The target was riboflavin kinase from Betaproteobacteria.

Target sequence: MTPLAMPVEGTVTFGLGEGAGFASLPWLVEQIVAKLGYVPYPGTLNLLMHGENWRLARESMAGATGVAIEPATGFCRAKCFGAELAGGLLATAVVPEVDGYPADKLELLAAVSVRDSLGLHDGDPLRLTLAVV

Starting minibinder sequence: MKYNWKKVAEGAYLAEVENEKGEKRLGLRVLVKGKLYVALYKKNESKAYKETVKEEEIDEVMEKFLKEALKEV

Predicted complex (target, then binder):
Amino acid sequence: MTPLAMPVEGTVTFGLGEGAGFASLPWLVEQIVAKLGYVPYPGTLNLLMHGENWRLARESMAGATGVAIEPATGFCRAKCFGAELAGGLLATAVVPEVDGYPADKLELLAAVSVRDSLGLHDGDPLRLTLAVV
Amino acid sequence: MKYNWKKVAEGAYLAEVENEKGEKRLGLRVLVKGKLYVALYKKNESKAYKETVKEEEIDEVMEKFLKEALKEV
């Protein structure tokens, strides 16, 4: 399968927090290392997504295989897709497979702090390209 | 280790650490299924390791890895 490159845009948010909890869970770290090859920075960058391109990307990801993340007890399954940000910065979009997950939310993992690497503040716009497979 | 490791999840700890120049970094250690993952973060750089360890050896292994990694980050 050739990945579908899908440009999208969102806004950096503080509303759900970017604490270290989820990104540093050992069962998640183990799988990110094994499946994607990096130790994730202990925090996610959260985006409020908008626009027609996001709607199309969300529908595409819902039907796509991605890279599966098997959950520990008490968590839902998720699937991951590659993401490319400004300056060639690589990240991973993590999409939980749970009813009620906000339709306009996107969480990113990376090997570095995306916020610090790109000098991002809450409310800043961010464009990225998702690789949907 | 003299660093103040704070638990952020079962088996996962963070600390502010310093390199040889006294510059501060964020340190992460995660232990899962007998494997130790260690990373140091500075802005847009990181250095990460993994190593199979025994529980009683974690502190010694951490000290060795951090000492070398802090020379590079």

All structures and binding outcomes described here were computed, not measured.

The first step made the binder mutations Tyr37→Ile, Ala39→Leu and Lys43→Glu. Tyr37 had packed against target Val29, Val33 and Val39, Ala39 had grazed target Val39, and Lys43 had rested on target Asp116. Predicted recognition of the target was far poorer than in the parent sequence, the best design so far. No reliable binding pose emerged, perhaps because isoleucine lacked the ring's reach or glutamate repelled the aspartate. The mutations were discarded.

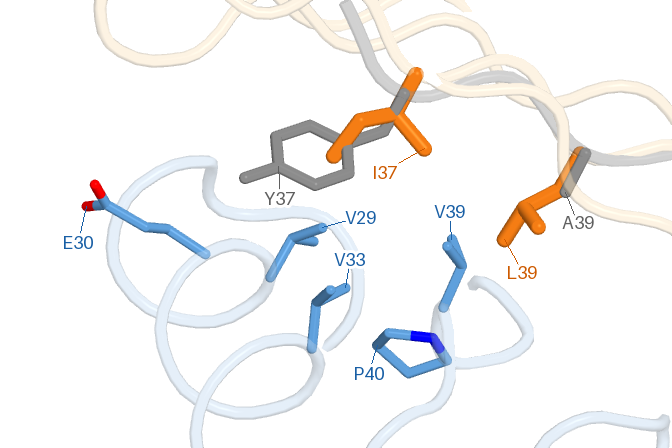
Tyr37→Ile and Ala39→Leu are overlaid on the parent pose near target Val29, Val33 and Val39, with old side chains gray, new ones orange and target residues blue. Dashes in these pictures mark polar contacts in a single prediction; the text follows the consensus of the predictions, so the two can differ.

The next step combined Leu26→Lys, Leu28→Phe and Tyr41→His. All three original residues had touched target Pro42, and binder Leu26 and Tyr41 also met the target's own Tyr41. The binder's tyrosine additionally hydrogen-bonded to the backbone of target Val39 and Pro40. With the parent sequence as the baseline, the mutations sharply lowered predicted affinity. The model found no convincing complex, possibly because lysine brought charge to a nonpolar patch and histidine fell short of the backbone.

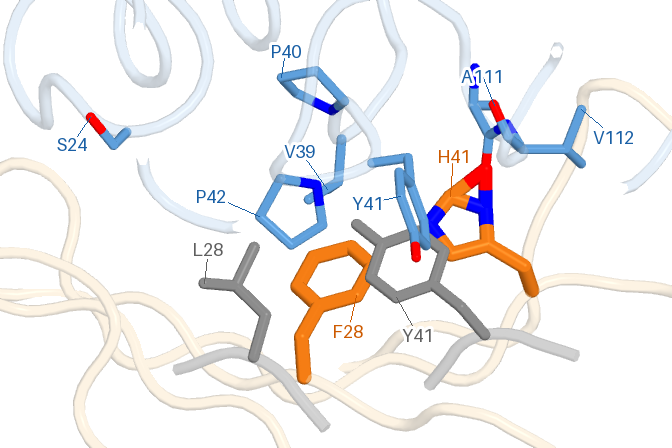
Tyr41→His and Leu28→Phe are shown with target Val39, Pro40, Tyr41 and Pro42.

Val30→Thr, Lys33→Phe and Asn44→Ser followed. Binder Val30 had packed against Pro26 and Val29 in a target helix, Lys33 had formed a salt bridge with target Glu30, and Asn44 had touched target Ser117. Relative to the parent sequence, the set seemed to strongly disfavor complex formation in the model. Placement became uncertain. Phenylalanine could not keep the salt bridge, and threonine put a hydroxyl against nonpolar side chains, so either might have contributed.

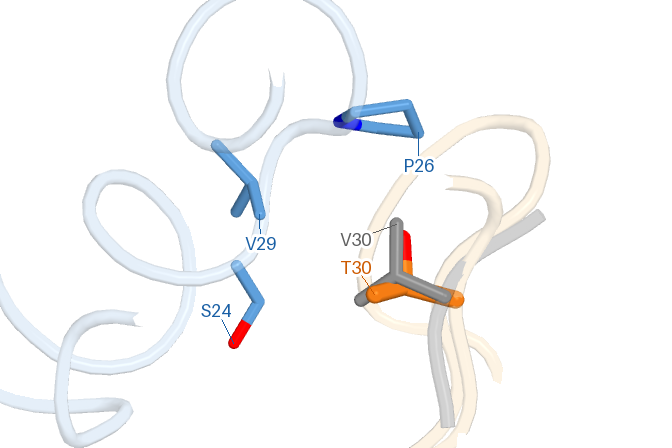
Val30→Thr is shown beside target Ser24, Pro26 and Val29.

Step four joined Leu28→Phe with Tyr37→Val and Tyr41→Arg. These binder strand positions had contacted target Pro42, the target's valine cluster and its Val39–Pro42 loop, respectively. In this variant, predicted recognition was much poorer than in the parent sequence. No dependable pose was obtained. Removing both aromatic rings plausibly cost broad packing surfaces that neither a short valine nor a flexible arginine could replace.

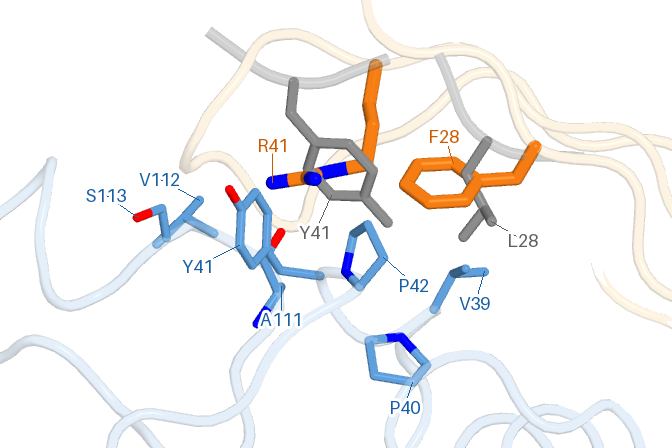
Tyr41→Arg and Leu28→Phe are overlaid on the parent pose near target Val39 through Pro42.

Leu28→Met and Tyr41→Met then altered two binder residues that had packed on target Pro42. Against the parent baseline, the pair lowered predicted affinity. The binding arrangement was again unresolved. Methionine kept hydrophobic character but, like histidine and arginine, probably could not reproduce tyrosine's combination of ring and well-placed hydroxyl. Position 28 had changed in each of these variants too, so the effects could not be separated.

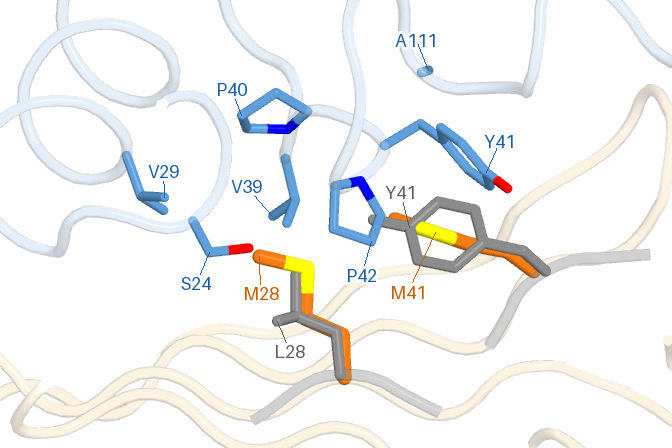
Tyr41→Met and Leu28→Met are shown with target Val39, Pro40, Tyr41 and Pro42.

Step six introduced Arg29→Met and Glu45→Gly. Binder Arg29 had made no persistent target contact, and Glu45 had only brushed target Val112. Relative to the parent sequence, the pair seemed to strongly favor complex formation in the model. Met29 stayed off the target and Gly45 still grazed Val112. Binder Tyr41, however, gained packing against target Pro40 and Ala111, while Tyr37 lost target Val39. Glycine may have eased the neighboring turn, or methionine may have stabilized the fold. Both mutations entered the new parent sequence.

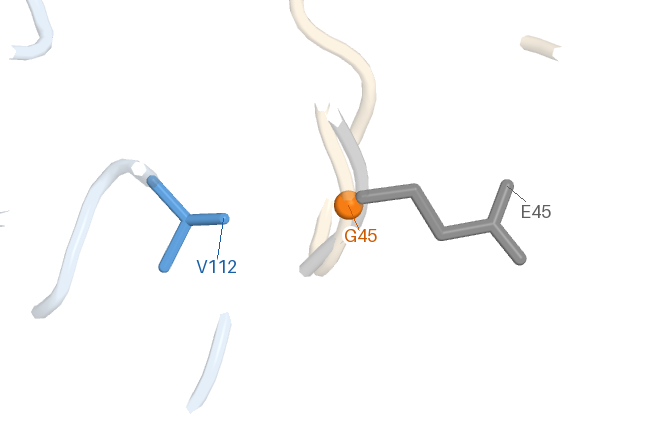
Glu45→Gly is shown beside target Val112.

Asn4→Glu and Lys64→Arg came next, at binder loop and helix positions that had no steady contact with the target. Predicted recognition in this variant was far poorer than in the parent sequence. Neither new residue engaged the target, but binder Tyr41 lost its packing on target Ala111. Any effect was presumably indirect.

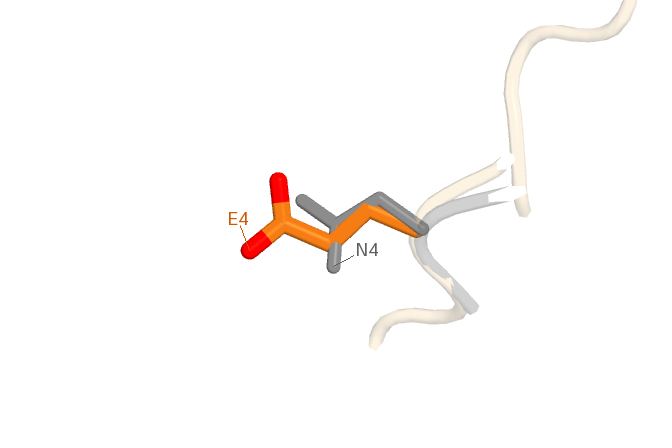
Asn4→Glu is shown, with no target residue near enough to draw.

Step eight made Ala12→Trp, Leu31→Phe and Gly45→Val. Binder Ala12 had fitted against target Ser24 and Pro26, while Leu31 and Gly45 had lightly touched target Pro26 and Val112, respectively. From the parent baseline, predicted affinity fell steeply. No credible pose remained. Every replacement added bulk, and tryptophan in particular may have crowded a site suited to a methyl group.

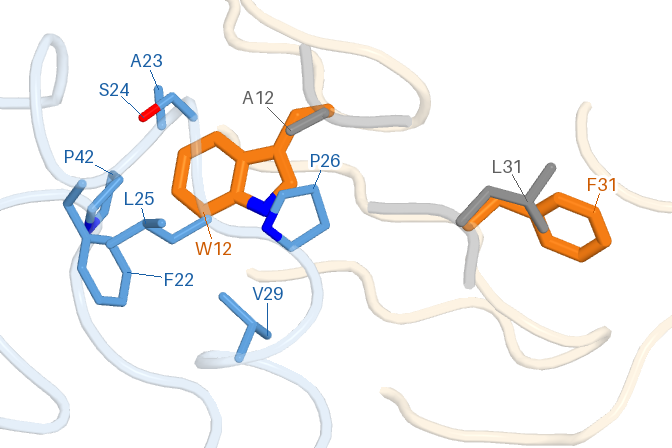
Ala12→Trp and Leu31→Phe are shown near target Ser24, Leu25 and Pro26.

Asn4→Glu was then paired with Leu40→Val. Neither binder position had maintained contact with the target. Compared with the parent sequence, the pair appeared to strongly disfavor the modelled complex. The binder could not be placed with confidence, a result the interface contacts did not explain.

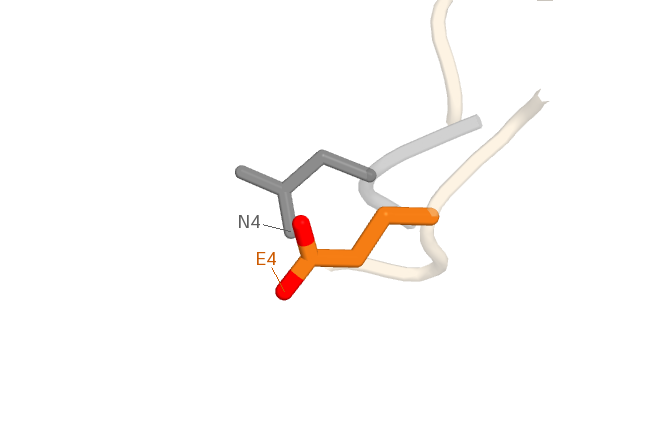
Asn4→Glu is overlaid on the parent pose, with no target residue close enough to appear.

Step ten combined Asn4→Glu with Gly27→Ala and Glu68→Lys, again at binder positions lacking stable target contacts. The variant's predicted recognition was poorer than that of the parent sequence. The new residues stayed off the target, while binder Tyr37 regained target Val39 and Ala12 lost target Pro26. Glu4 had now appeared in three unfavorable variants, which cast suspicion on it, although it was never tested alone.

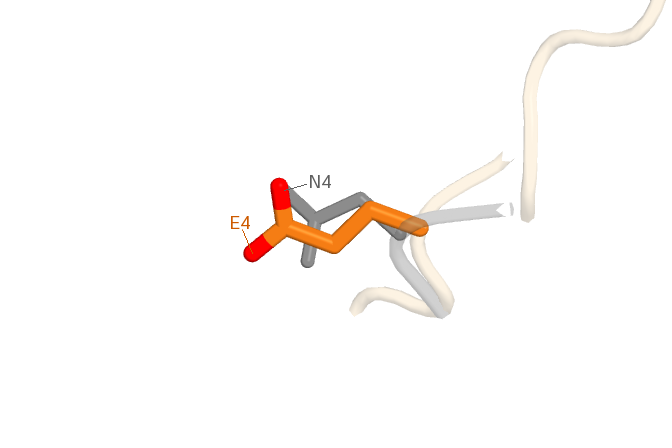
Asn4→Glu is shown without target residues, as none lies nearby.

Leu26→Met, Ala48→Glu and Lys50→Arg replaced binder residues that had packed against target Tyr41 and Pro42, target Val39, and target Val33, respectively. With the parent sequence as the baseline, they greatly lowered predicted affinity. No well-defined complex resulted. A carboxylate against Val39 was a plausible liability, since a nonpolar surface offers nothing to compensate for stripping water from a charge.

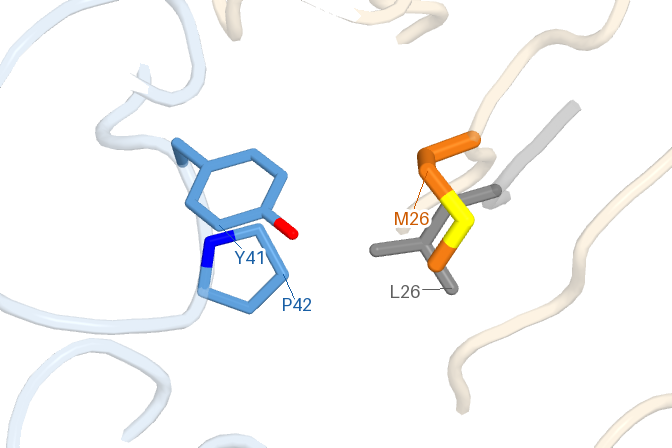
Leu26→Met is overlaid on the parent pose beside target Tyr41 and Pro42.

Step twelve changed three binder loop residues through Glu20→Ser, Gly34→Asn and Asn44→Ala. Only Asn44 had held a target contact, with Ser117. Relative to the parent sequence, the set seemed to weigh heavily against complex formation in the model. Ala44 merely skimmed target Val112 and Ser117, the other new residues made no lasting contact, and binder Tyr41 lost target Ala111. This edge of the interface may have loosened.

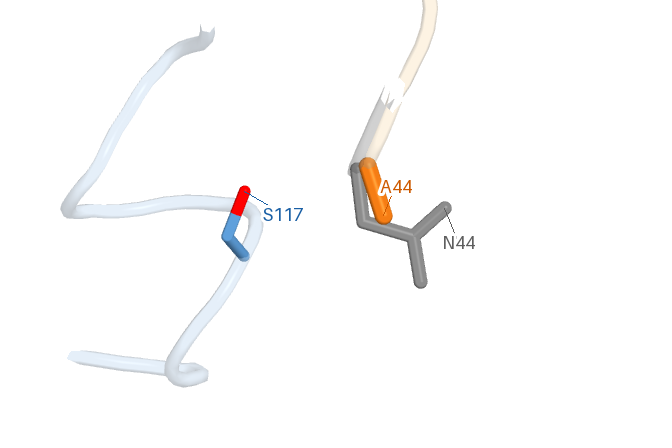
Asn44→Ala is shown beside target Ser117.

Ala12→Leu and Asn44→Pro followed, at the binder's contacts with target Ser24 and Pro26 and with target Ser117. Recognition was predicted to be much poorer than in the parent sequence. The model settled on no trustworthy pose. Leucine, like tryptophan, may have been too large for position 12, and proline may have restricted the loop at position 44.

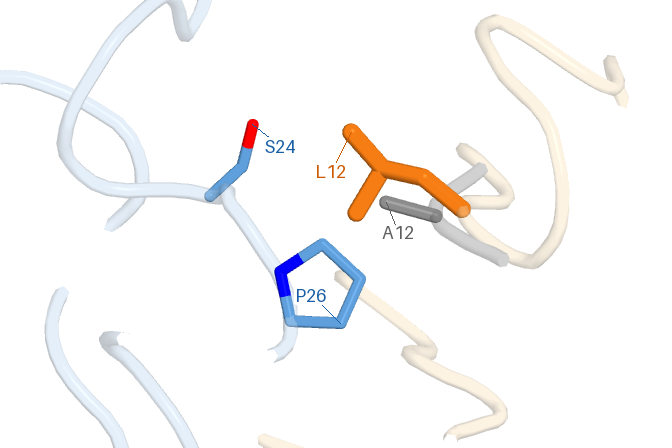
Ala12→Leu is overlaid on the parent pose near target Ser24 and Pro26.

Step fourteen made Leu14→Val, Lys43→Glu and Ser46→Thr. Binder Leu14 had packed on target Pro42, and Ser46 had hydrogen-bonded to the backbone of target Ala111. Lys43 had lain against target Asp116, its backbone hydrogen-bonding to target Ser117. Against the parent baseline, the mutations lowered predicted affinity substantially. The pose became unreliable. Charge repulsion from Asp116 was again a candidate cause, as was valine's shorter reach.

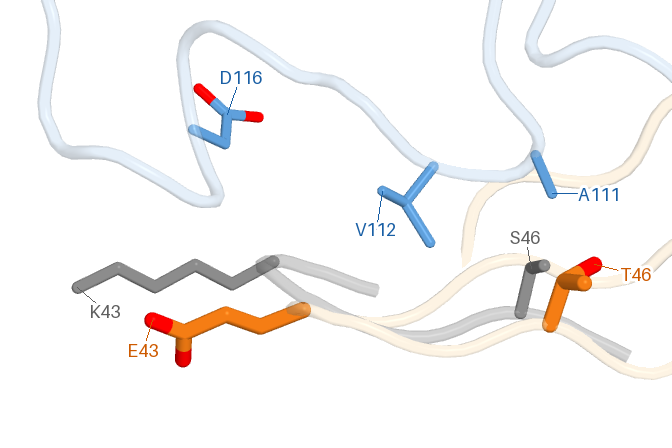
Lys43→Glu and Ser46→Thr are shown with target Ala111, Val112 and Asp116.

Asn44→His and Ala48→Leu enlarged the binder residues that had touched target Ser117 and Val39, respectively. Relative to the parent sequence, they appeared to strongly disfavor the modelled complex. Leu48 still packed on Val39, whereas His44 only grazed target Val112 and Ser117. The extra bulk brought no new packing, and histidine may have fitted the loop less well than asparagine.

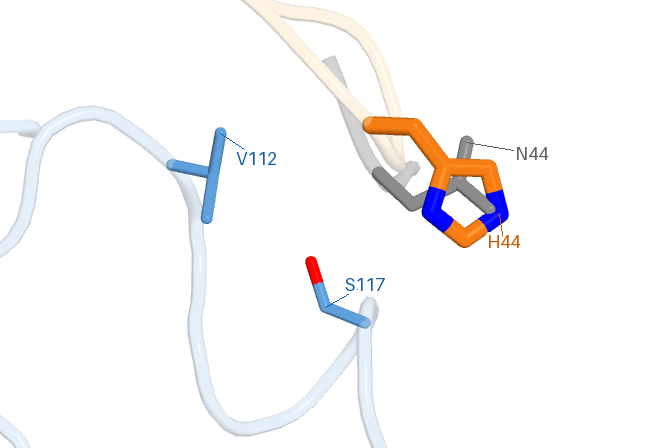
Asn44→His is shown near target Val112 and Ser117.

Step sixteen introduced Ala9→Tyr and Ser46→His. Binder Ala9 had lightly touched target Leu25 and Pro26, and Ser46 had bonded to the backbone of target Ala111. In this variant, predicted recognition was poorer than in the parent sequence.

Tyr9 hydrogen-bonded to the backbone of target Ala20 and Gly21 and packed on target Ser24 and Leu25, while His46 traded the Ala111 bond for packing on target Ser117. Binder Leu14 and Leu26 reached target Glu18, and Lys50 met target Val39. However, Lys43 lost its Asp116 contact and a hydrogen bond to Ser117, and Ala48 lost Val39. The new contacts apparently did not compensate for those displaced.

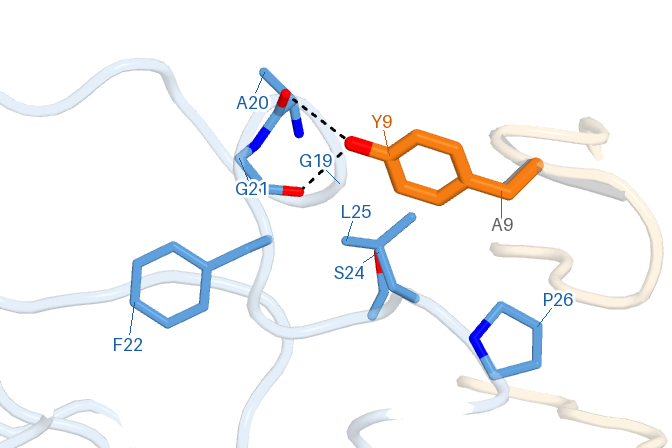
Ala9→Tyr is shown with target Ala20, Gly21, Ser24 and Leu25.

Glu10→His and Ala12→Pro came next. Binder Glu10 had brushed target Pro26, and Ala12 had packed against target Ser24 and Pro26. Taking the parent sequence as the baseline, the pair sharply reduced predicted affinity. No clear pose was found. Proline lacks a backbone amide hydrogen and may have distorted the strand that presented position 12.

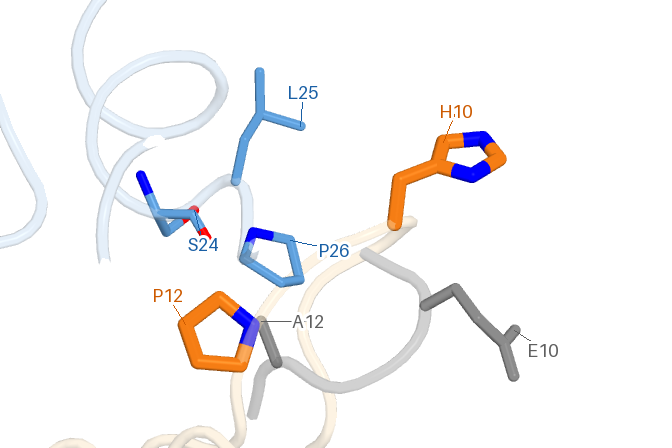
Ala12→Pro and Glu10→His are shown near target Ser24, Leu25 and Pro26.

Step eighteen combined Leu40→Val, Lys50→Ser and Lys64→Arg. Of these binder residues, only Lys50 had consistently touched the target, at Val33. Relative to the parent sequence, the set seemed to strongly favor complex formation in the model. None of the new residues held a target contact, but binder Tyr37 gained packing on target Val29. Removing a long, charged side chain beside the valine cluster may have let the tyrosine settle. Val40 and Arg64 had each fared badly alongside Glu4, but no variant isolated their contributions. All three mutations entered the parent sequence.

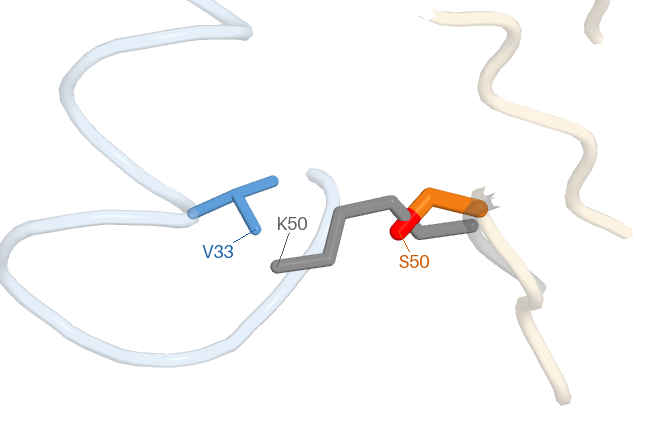
Lys50→Ser is shown beside target Val33.

Ala12→Pro was then combined with Val30→Thr and Lys43→Gln. Binder Ala12 had contacted target Ser24 and Pro26, Val30 had contacted target Pro26 and Val29, and Lys43 had engaged target Asp116 and Ser117. Predicted recognition was far poorer than in the parent sequence. The complex had no dependable pose. Strand distortion, added polarity against the helix and loss of positive charge near Asp116 were all possible causes, and the mutations were dropped.

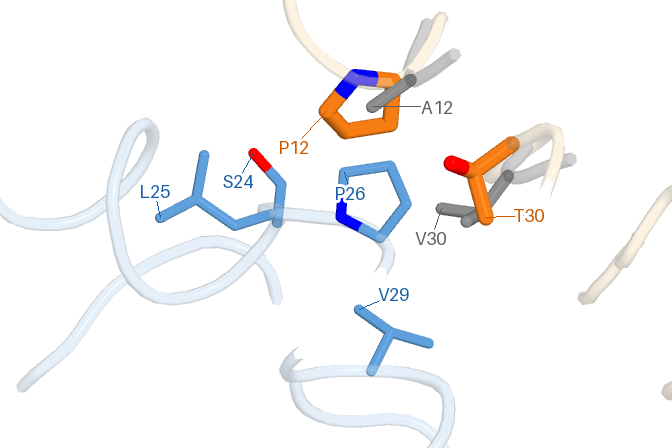
Ala12→Pro and Val30→Thr are overlaid on the parent pose near target Ser24, Pro26 and Val29.

The best design was therefore that of step eighteen, carrying Arg29→Met, Leu40→Val, Glu45→Gly, Lys50→Ser and Lys64→Arg. Its interface was modelled with confidence, and its predicted binding was far better than that of the starting design.

Final sequence: MKYNWKKVAEGAYLAEVENEKGEKRLGLMVLVKGKLYVAVYKKNGSKAYSETVKEEEIDEVMERFLKEALKEV

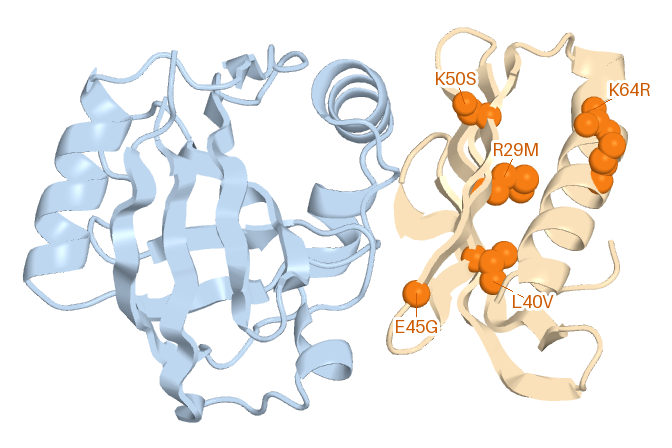
The final complex is shown with the target pale blue, the binder pale orange and the side chains that differ from the start as orange spheres.

The predictions favored a largely nonpolar binder sheet with polar contacts at its edges. Binder Tyr41 supplied a ring and hydrogen bonding to the target's Val39–Pro42 loop, supported by Leu14 and Leu26 on target Pro42. Small Ala12 and nonpolar Val30 and Val32 covered target Pro26, Tyr37 covered target Val29 and Val33, and Ala39 and Ala48 fitted against target Val39. At the margins, binder Lys33 paired with target Glu30, Lys43 lay beside target Asp116, and Ser46 bonded to the backbone of target Ala111.

Because mutations always came in groups, preferences at single positions remained inferences. The predictions argued against replacing either interface tyrosine or Asn44, placing bulk or proline at binder position 12, adding charge against nonpolar patches, or removing the positive charge at positions 33 and 43. They favored preserving the central contacts while adjusting their surroundings, as in the variants with small residues at binder positions 45 and 50.